Biochemist: This site on a DUF4252 domain-containing protein from unclassified Prevotellaceae mixes aromatic and aliphatic side chains with charged ones and an exposed strand edge. How does a 63-residue minibinder cover the greasy parts while satisfying the polar ones?

The target sequence is MKRLVILLAFTACQLFAMAQKELHIGPLFEGKIVPHDQMVETRVRGRSLSKYGLTYFHSLRFEPSGKEEKTLKKLLKEDMAERASQEYKCYIDDEKDLYQVFMQLPAVNGKNRMLCYKQHYDRVLVIYMEGPGASFNTLEKMSNK

The starting binder is SEVRSSSSSVFELIFDFLEEFAERAERRVLRAARNRGADADDAEYTVNVGDDEVTVRPRRPRQ

Structural biologist: It lays a helix across the hydrophobic surface and pairs a strand with the target's edge. All structures and outcomes here are computed, with no experimental confirmation. Each candidate carries substitutions in the binder and is compared with the parent sequence, the best design up to that point.

Biochemist: Take Ser1→Gln with Glu26→Gln. Ser1 only grazes the target, while Glu26, on the helix, touches target Val40 and forms a salt bridge with Arg61.

Structural biologist: Predicted affinity is about the same, so the parent sequence stays. Gln1 finds no steady partner. Gln26 gives up the salt bridge but hydrogen-bonds to target Thr42, possibly an even trade.

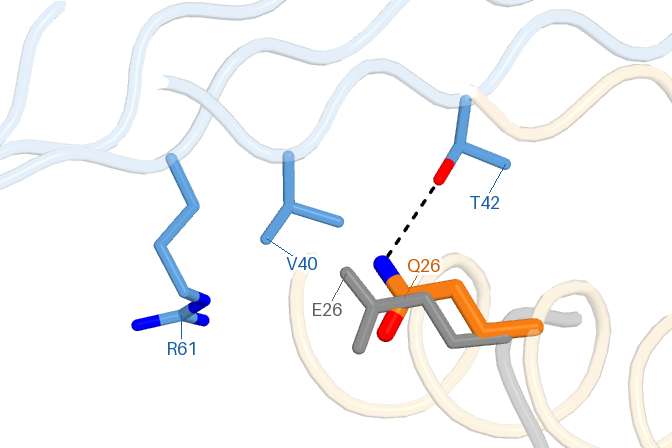
Glu26→Gln near target Val40, Thr42 and Arg61, with the old side chain gray, the new one orange and target residues blue. The close-ups each come from a single predicted structure, whose polar contacts are dashed; the discussion ignores those that don't recur across predictions.

Biochemist: What about Val10→Tyr with Ile14→Tyr? On the helix, Val10 touches target Glu140, and Ile14 nestles among Phe102, Leu139, Glu140 and Ser143.

Structural biologist: The pair is neutral in silico and is not kept. Tyr10 reaches target Met142 and Ser143, and Tyr14 meets Met129 and Leu139. The rings seem to replace the old packing without improving it.

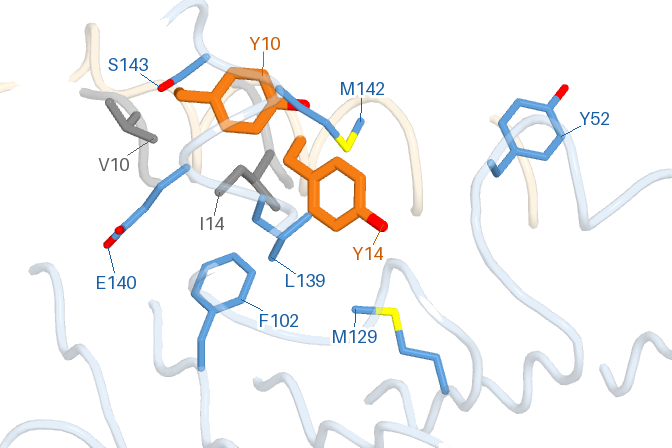
Val10→Tyr and Ile14→Tyr, with target residues including Met129, Leu139, Met142 and Ser143.

Biochemist: And Glu12→Ser with Ala22→Pro? Glu12 touches target Leu98 and pairs with Lys96, but lies near the like-charged Asp93. Ala22 rests against target Phe57.

Structural biologist: This candidate underperforms in silico. Ser12 makes little contact, while Pro22 touches target Thr42, Phe57 and Ser59. Proline lacks the amide hydrogen that a helix uses, which makes it a suspect, though the pair doesn't isolate it.

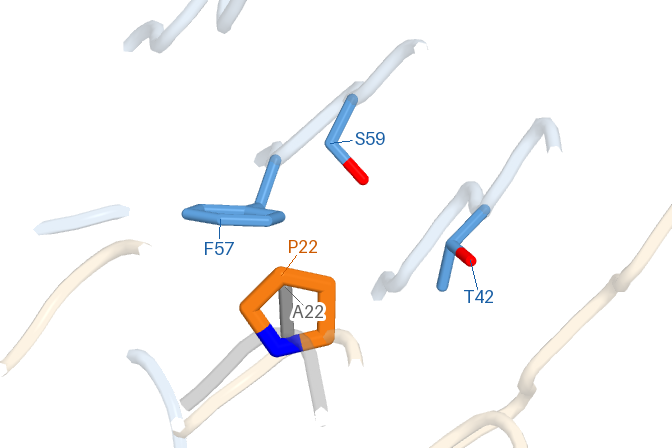
Ala22→Pro beside target Thr42, Phe57 and Ser59.

Biochemist: Suppose Glu26→Gln, at the salt bridge to target Arg61, comes with Arg60→Lys. Arg60, in a loop, holds target Asp37 by a backbone hydrogen bond and a salt bridge.

Structural biologist: Predicted affinity holds level. Gln26 again hydrogen-bonds to target Thr42, and Lys60 keeps the backbone bond. Both salt bridges disappear, suggesting that neither is essential.

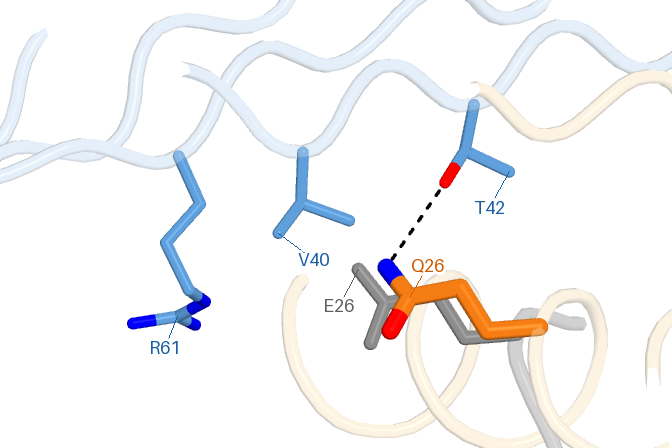
Glu26→Gln among target Val40, Thr42 and Arg61.

Biochemist: Consider Glu19→Asp with Arg24→Glu, both on the helix. Glu19 pairs with target Lys118 and touches Leu125; Arg24 has no steady contact.

Structural biologist: Predicted affinity decreases. Yet Asp19 keeps both partners and adds a salt bridge to target Arg61, while Glu24 stays clear of the target. The contacts don't explain the loss, although aspartate is generally a poorer helix former than glutamate.

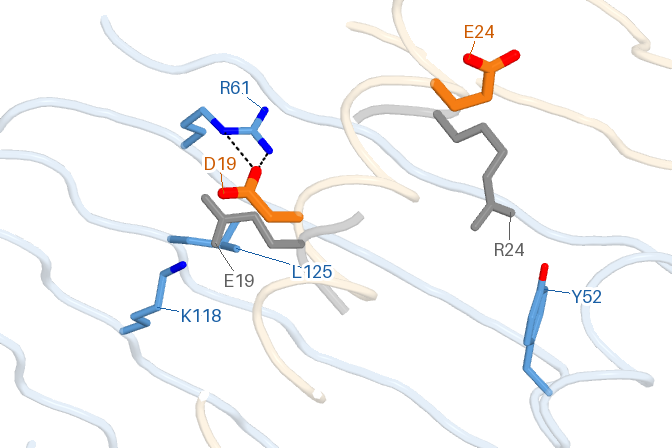
Glu19→Asp and Arg24→Glu, with target Tyr52, Arg61, Lys118 and Leu125.

Biochemist: What does Leu13→Glu do? That helical leucine just brushes target Ser143.

Structural biologist: It leaves predicted affinity essentially unchanged. Glu13 brushes the same serine, so the position probably remains exposed enough to tolerate a charge.

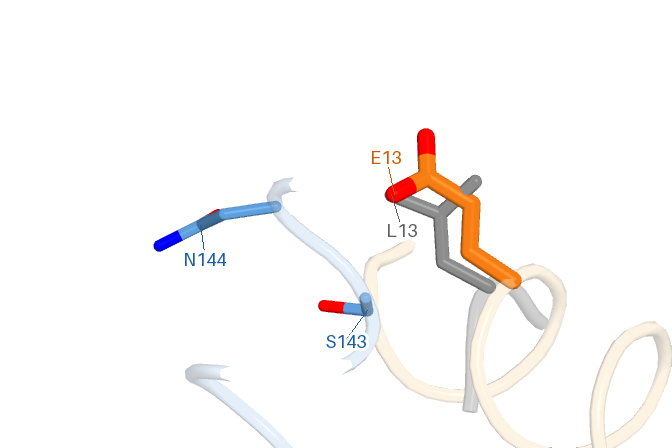
Leu13→Glu near target Ser143 and Asn144.

Biochemist: And Arg60→Lys alone, at the contact with target Asp37?

Structural biologist: It is computed to be neutral. Lys60 keeps the backbone bond and, this time, the salt bridge. With or without that bridge the lysine candidates fare alike, so it appears to add little.

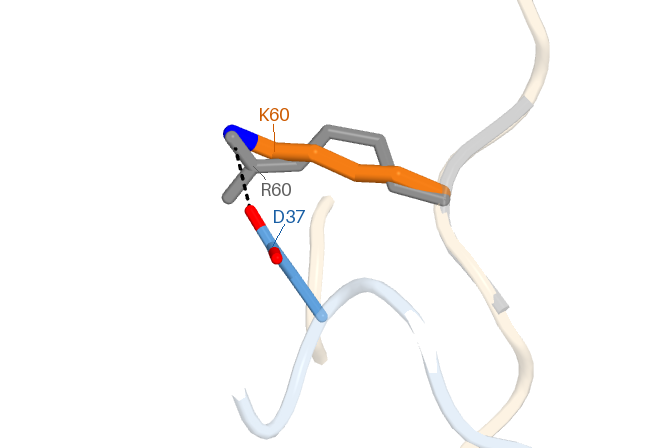
Arg60→Lys beside target Asp37.

Biochemist: Now Ile14→Gly with Thr55→Gln. Ile14 fills the space by target Phe102 and Leu139, and Thr55, on the strand, pairs backbone to backbone with target Arg43.

Structural biologist: Predicted affinity is lower. Gln55 preserves the pairing, whereas Gly14 has only a backbone hydrogen bond to target Ser143. Lost hydrophobic packing and a floppier helix are plausible causes, though Gln55 may contribute.

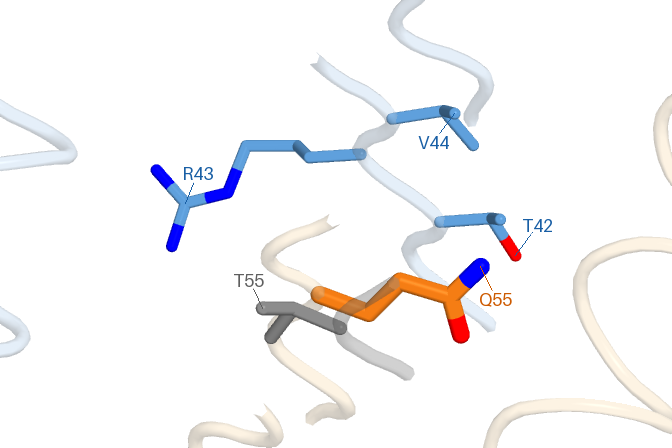
Thr55→Gln alongside target Thr42, Arg43 and Val44.

Biochemist: How about Glu19→Asp with Arg60→Gln? The original residues form salt bridges with target Lys118 and Asp37, respectively.

Structural biologist: The combination is computed to be unfavorable. Asp19 pairs with target Arg61 and Lys118, and Gln60 keeps the backbone bond without the salt bridge. Both Asp19 candidates fall behind, which casts suspicion on aspartate, but neither tests it alone.

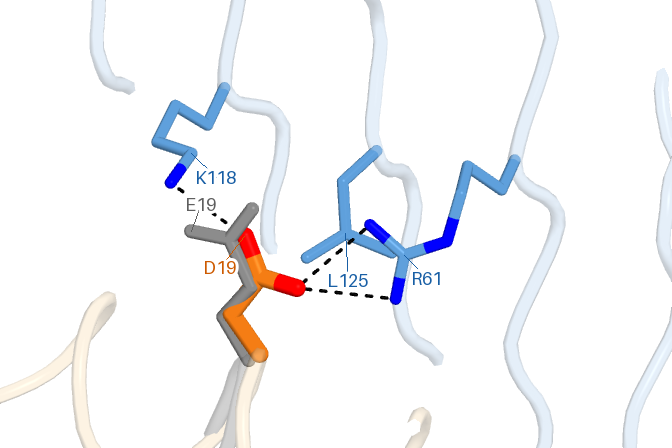
Glu19→Asp with target Arg61, Lys118 and Leu125.

Biochemist: What happens with Phe17→Met? The ring projects from the helix against target Tyr52 and Met142.

Structural biologist: Predicted affinity increases, and this becomes the parent sequence. Met17 keeps those neighbors and adds target Leu139 and Ser143, while binder Phe11 and Ile14 now reach target Phe136. A flexible hydrophobic chain probably lets the helix settle more snugly than the rigid ring does.

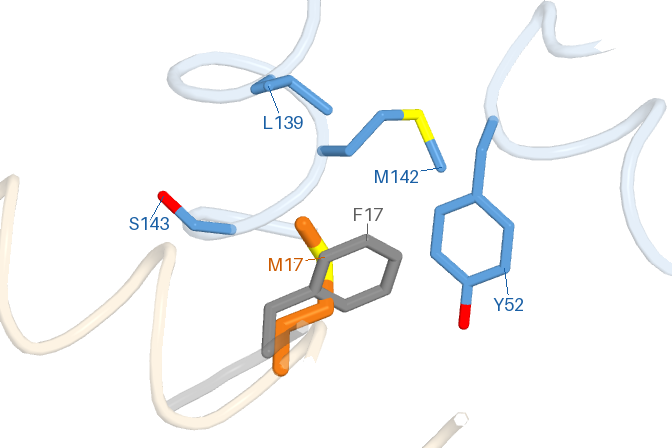
Phe17→Met among target Tyr52, Leu139, Met142 and Ser143.

Biochemist: On that background, take Glu12→Ser with Val56→Leu. Glu12 sits between target Lys96 and Asp93, touching Leu98; Val56, on the strand, skims target Glu41 and Thr42.

Structural biologist: The candidate outperforms the parent sequence in silico, and both substitutions carry forward. Ser12 lightly touches target Leu98 and Gln100, and Leu56 remains peripheral. Relieving repulsion from Asp93 may outweigh losing the Lys96 salt bridge, but the credit can't be divided. It does strengthen the earlier suspicion of Pro22.

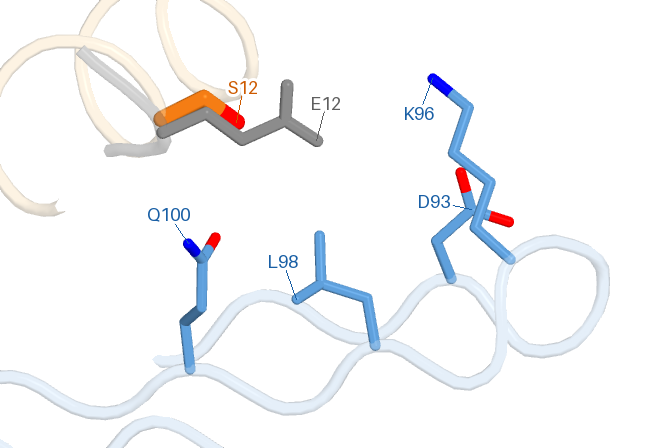
Glu12→Ser near target Asp93, Lys96, Leu98 and Gln100.

Biochemist: What of Ile14→Asn with Arg60→His? Ile14 now lies against target Phe136, Leu139 and Glu140, and Arg60 still holds the backbone of target Asp37.

Structural biologist: Predicted affinity is far lower. His60 retains the backbone bond, but Asn14 trades its hydrophobic neighbors for target Ser143, and binder Phe11 loses target Phe102 and Phe136. A polar amide likely disrupts this greasy patch, though histidine may share the blame.

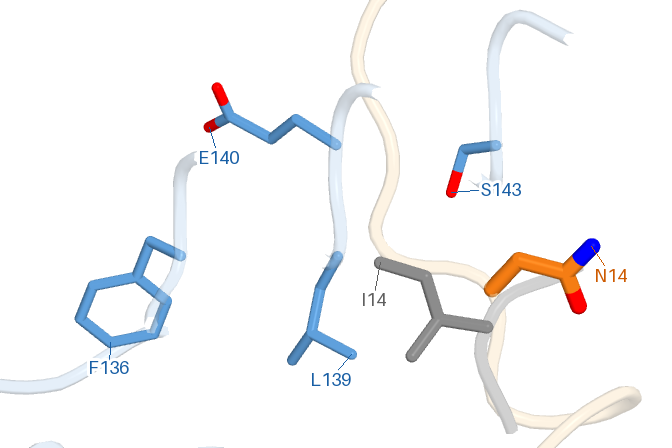
Ile14→Asn with target Phe136, Leu139, Glu140 and Ser143.

Biochemist: Then Phe11→Leu with Asp51→Gly? Phe11, on the helix, contacts target Lys89, Tyr91, Gln100, Phe102 and Phe136. Asp51, in the loop before the pairing strand, touches target Arg47 and bonds to its backbone.

Structural biologist: Predicted affinity is higher, so both enter the parent sequence. Leu11 keeps the aromatic neighbors, leaves target Lys89 and reaches Ile92 and Asp93, while binder Ser12 gains a hydrogen bond to target Gln100. Gly51 preserves the backbone bond. Leucine may fit better, or glycine may ease the turn; the pair can't distinguish these.

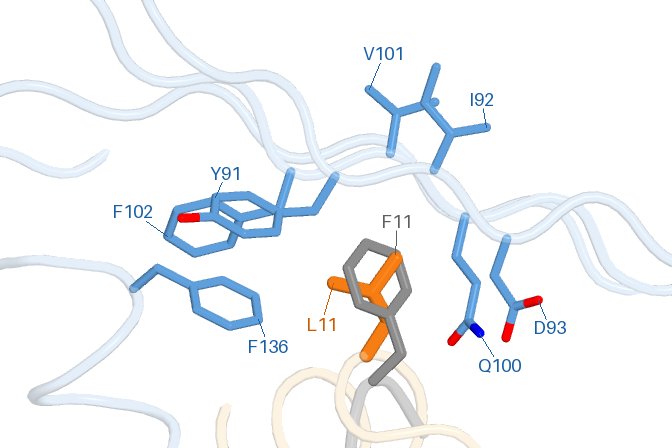
Phe11→Leu amid target Tyr91, Ile92, Asp93, Gln100, Phe102 and Phe136.

Biochemist: How does Val10→Pro fare? Valine leans on target Phe136 and Glu140.

Structural biologist: Predicted affinity hardly moves, and valine stays. Pro10 only grazes those residues, so that packing seems dispensable. This is also the start of the helix, where proline is generally easier to accommodate than in the middle.

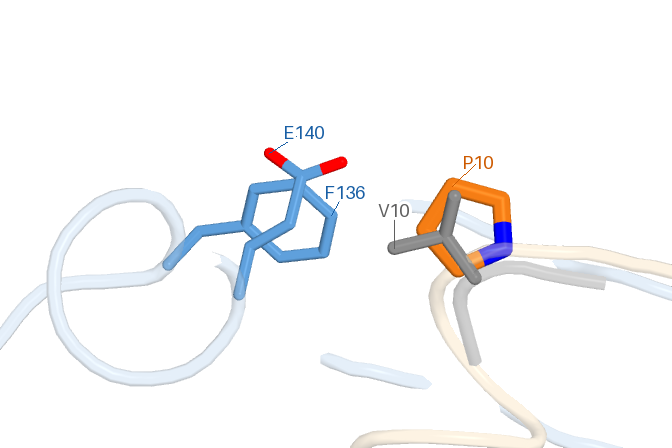
Val10→Pro beside target Phe136 and Glu140.

Biochemist: And Ser1→Gln with Ser7→Gly? Neither serine in this N-terminal tail has a steady partner now.

Structural biologist: The candidate ties in silico. Gln1 touches target Ser85 and forms a backbone bond with Tyr88, and Gly7 skims Tyr91. Binder Leu11 meanwhile loses target Tyr91, Ile92 and Asp93, perhaps cancelling any gain.

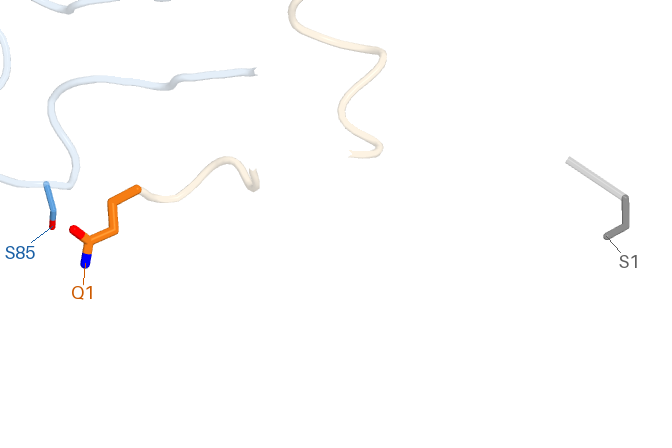
Ser1→Gln near target Ser85, with the old binder laid onto the new pose.

Biochemist: Consider Leu11→Thr with Arg57→Thr. Leu11 sits among the target's aromatics. Binder Arg57, on the strand, touches target His36 and holds Glu41 by both backbone and salt bridge.

Structural biologist: This is computed to be unfavorable. Thr11 hydrogen-bonds to target Gln100 and still touches Phe102 and Phe136, but loses Tyr91, Ile92 and Asp93. Thr57 keeps only the backbone bond. Either the smaller hydrophobic surface or the missing arginine contacts could be responsible.

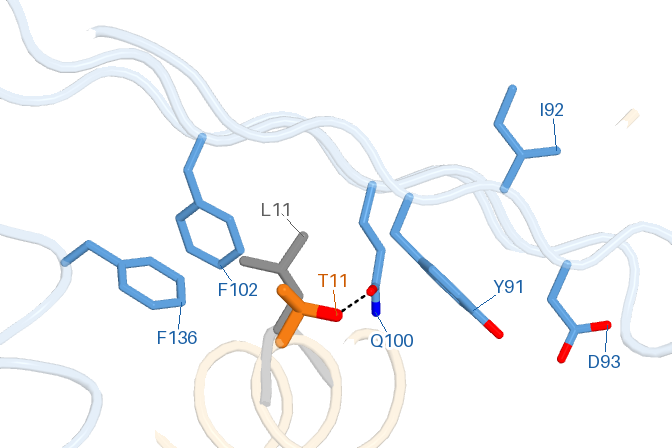
Leu11→Thr with target Tyr91, Gln100, Phe102 and Phe136 among the residues drawn.

Biochemist: What about Leu18→Lys with Arg59→Glu? Leu18, mid-helix, is tucked against target Phe57, Ile127 and Met129. Arg59, in a loop, touches target Gln38.

Structural biologist: Predicted affinity decreases sharply. Lys18 abandons those partners for target Leu125 and ends up near the like-charged Arg123. Glu59 keeps target Gln38 and adds Met39 and Val40. Putting a charge at a hydrophobic anchor is the likelier cause, although it isn't isolated.

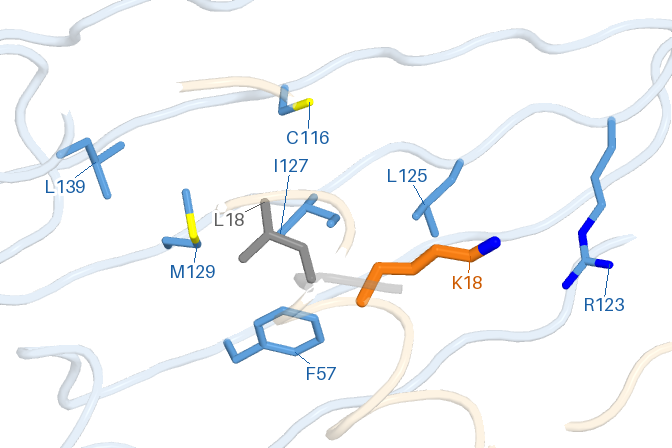
Leu18→Lys with target residues including Phe57, Arg123, Leu125, Ile127 and Met129.

Biochemist: Suppose Ile14→Asn comes with Arg62→Gln. Ile14 contacts target Phe102, Phe136, Leu139 and Glu140, while Arg62, near the C-terminus, has no steady partner.

Structural biologist: It underperforms in silico. Asn14 hydrogen-bonds to the backbone of target Leu139 and touches Met142, but leaves the phenylalanines; Gln62 just skims target Gln38. With glycine and asparagine candidates falling behind and the tyrosine candidate holding level, binder position 14 appears to need nonpolar bulk.

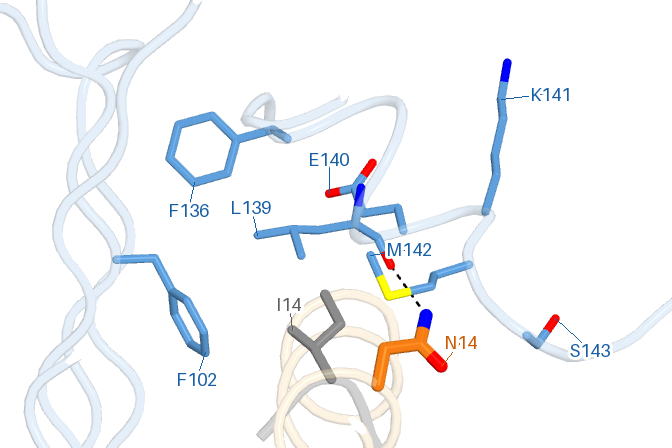
Ile14→Asn with target residues including Phe102, Phe136, Leu139 and Met142.

Biochemist: And Val3→Ile, in the tail, where valine has no lasting contact?

Structural biologist: Predicted affinity is much the same, and the parent sequence stands. Ile3 finds no partner either, so its extra carbon presumably has nothing to bury against.

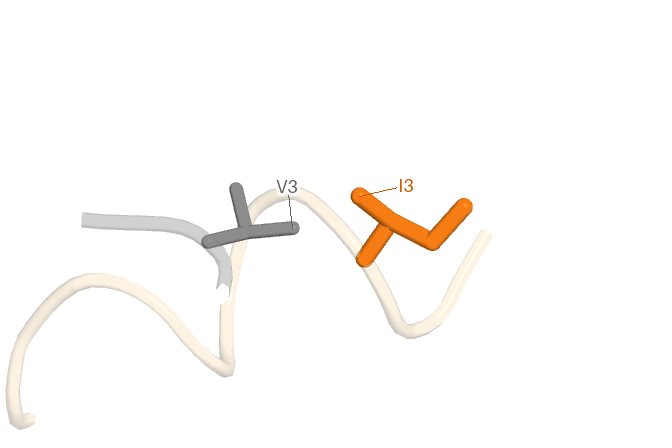
Val3→Ile, with the old binder laid onto the new pose and no target residue close enough to draw.

Biochemist: Which design comes out best overall?

Structural biologist: The one carrying Phe11→Leu, Glu12→Ser, Phe17→Met, Asp51→Gly and Val56→Leu. Its predicted affinity is far higher than the starting binder's, and its interface is modelled with confidence.

Its sequence is SEVRSSSSSVLSLIFDMLEEFAERAERRVLRAARNRGADADDAEYTVNVGGDEVTLRPRRPRQ

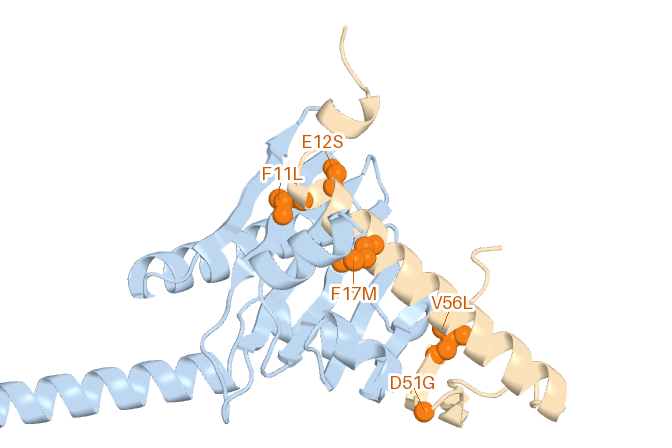
The whole final complex, with the target pale blue, the binder pale orange and the side chains that differ from the start as orange spheres.

Biochemist: So what does this target want from a binder?

Structural biologist: The predictions favor a helix with a continuous hydrophobic face. Binder Leu11 and Ile14 cover target Phe102 and Phe136, and Leu18 meets target Phe57, Ile127 and Met129. At binder position 17, flexible methionine is preferred to phenylalanine against target Tyr52, Leu139 and Met142, the only gain traced to a single substitution. Binder Phe15 and Phe21 complete that face, though neither is varied. At its rim, the best design has a small neutral serine at 12, near target Asp93, and glutamate at 19, facing target Lys118.

The other anchor is backbone pairing, from binder Gly51, Glu53, Thr55, Arg57 and Arg60 to target Arg47, Arg45, Arg43, Glu41 and Asp37, respectively. It survives the side-chain changes tried there, and Arg57 adds a salt bridge that may be worth keeping.

The predictions argue against glycine or asparagine at binder position 14 and a charge at 18, and more tentatively against threonine at 11, aspartate at 19 and proline at 22, all seen only in paired substitutions. The changes tried in the N-terminal tail and at positions 10, 13 and 26 make little computed difference, and new polar contacts don't appear to repay lost hydrophobic packing.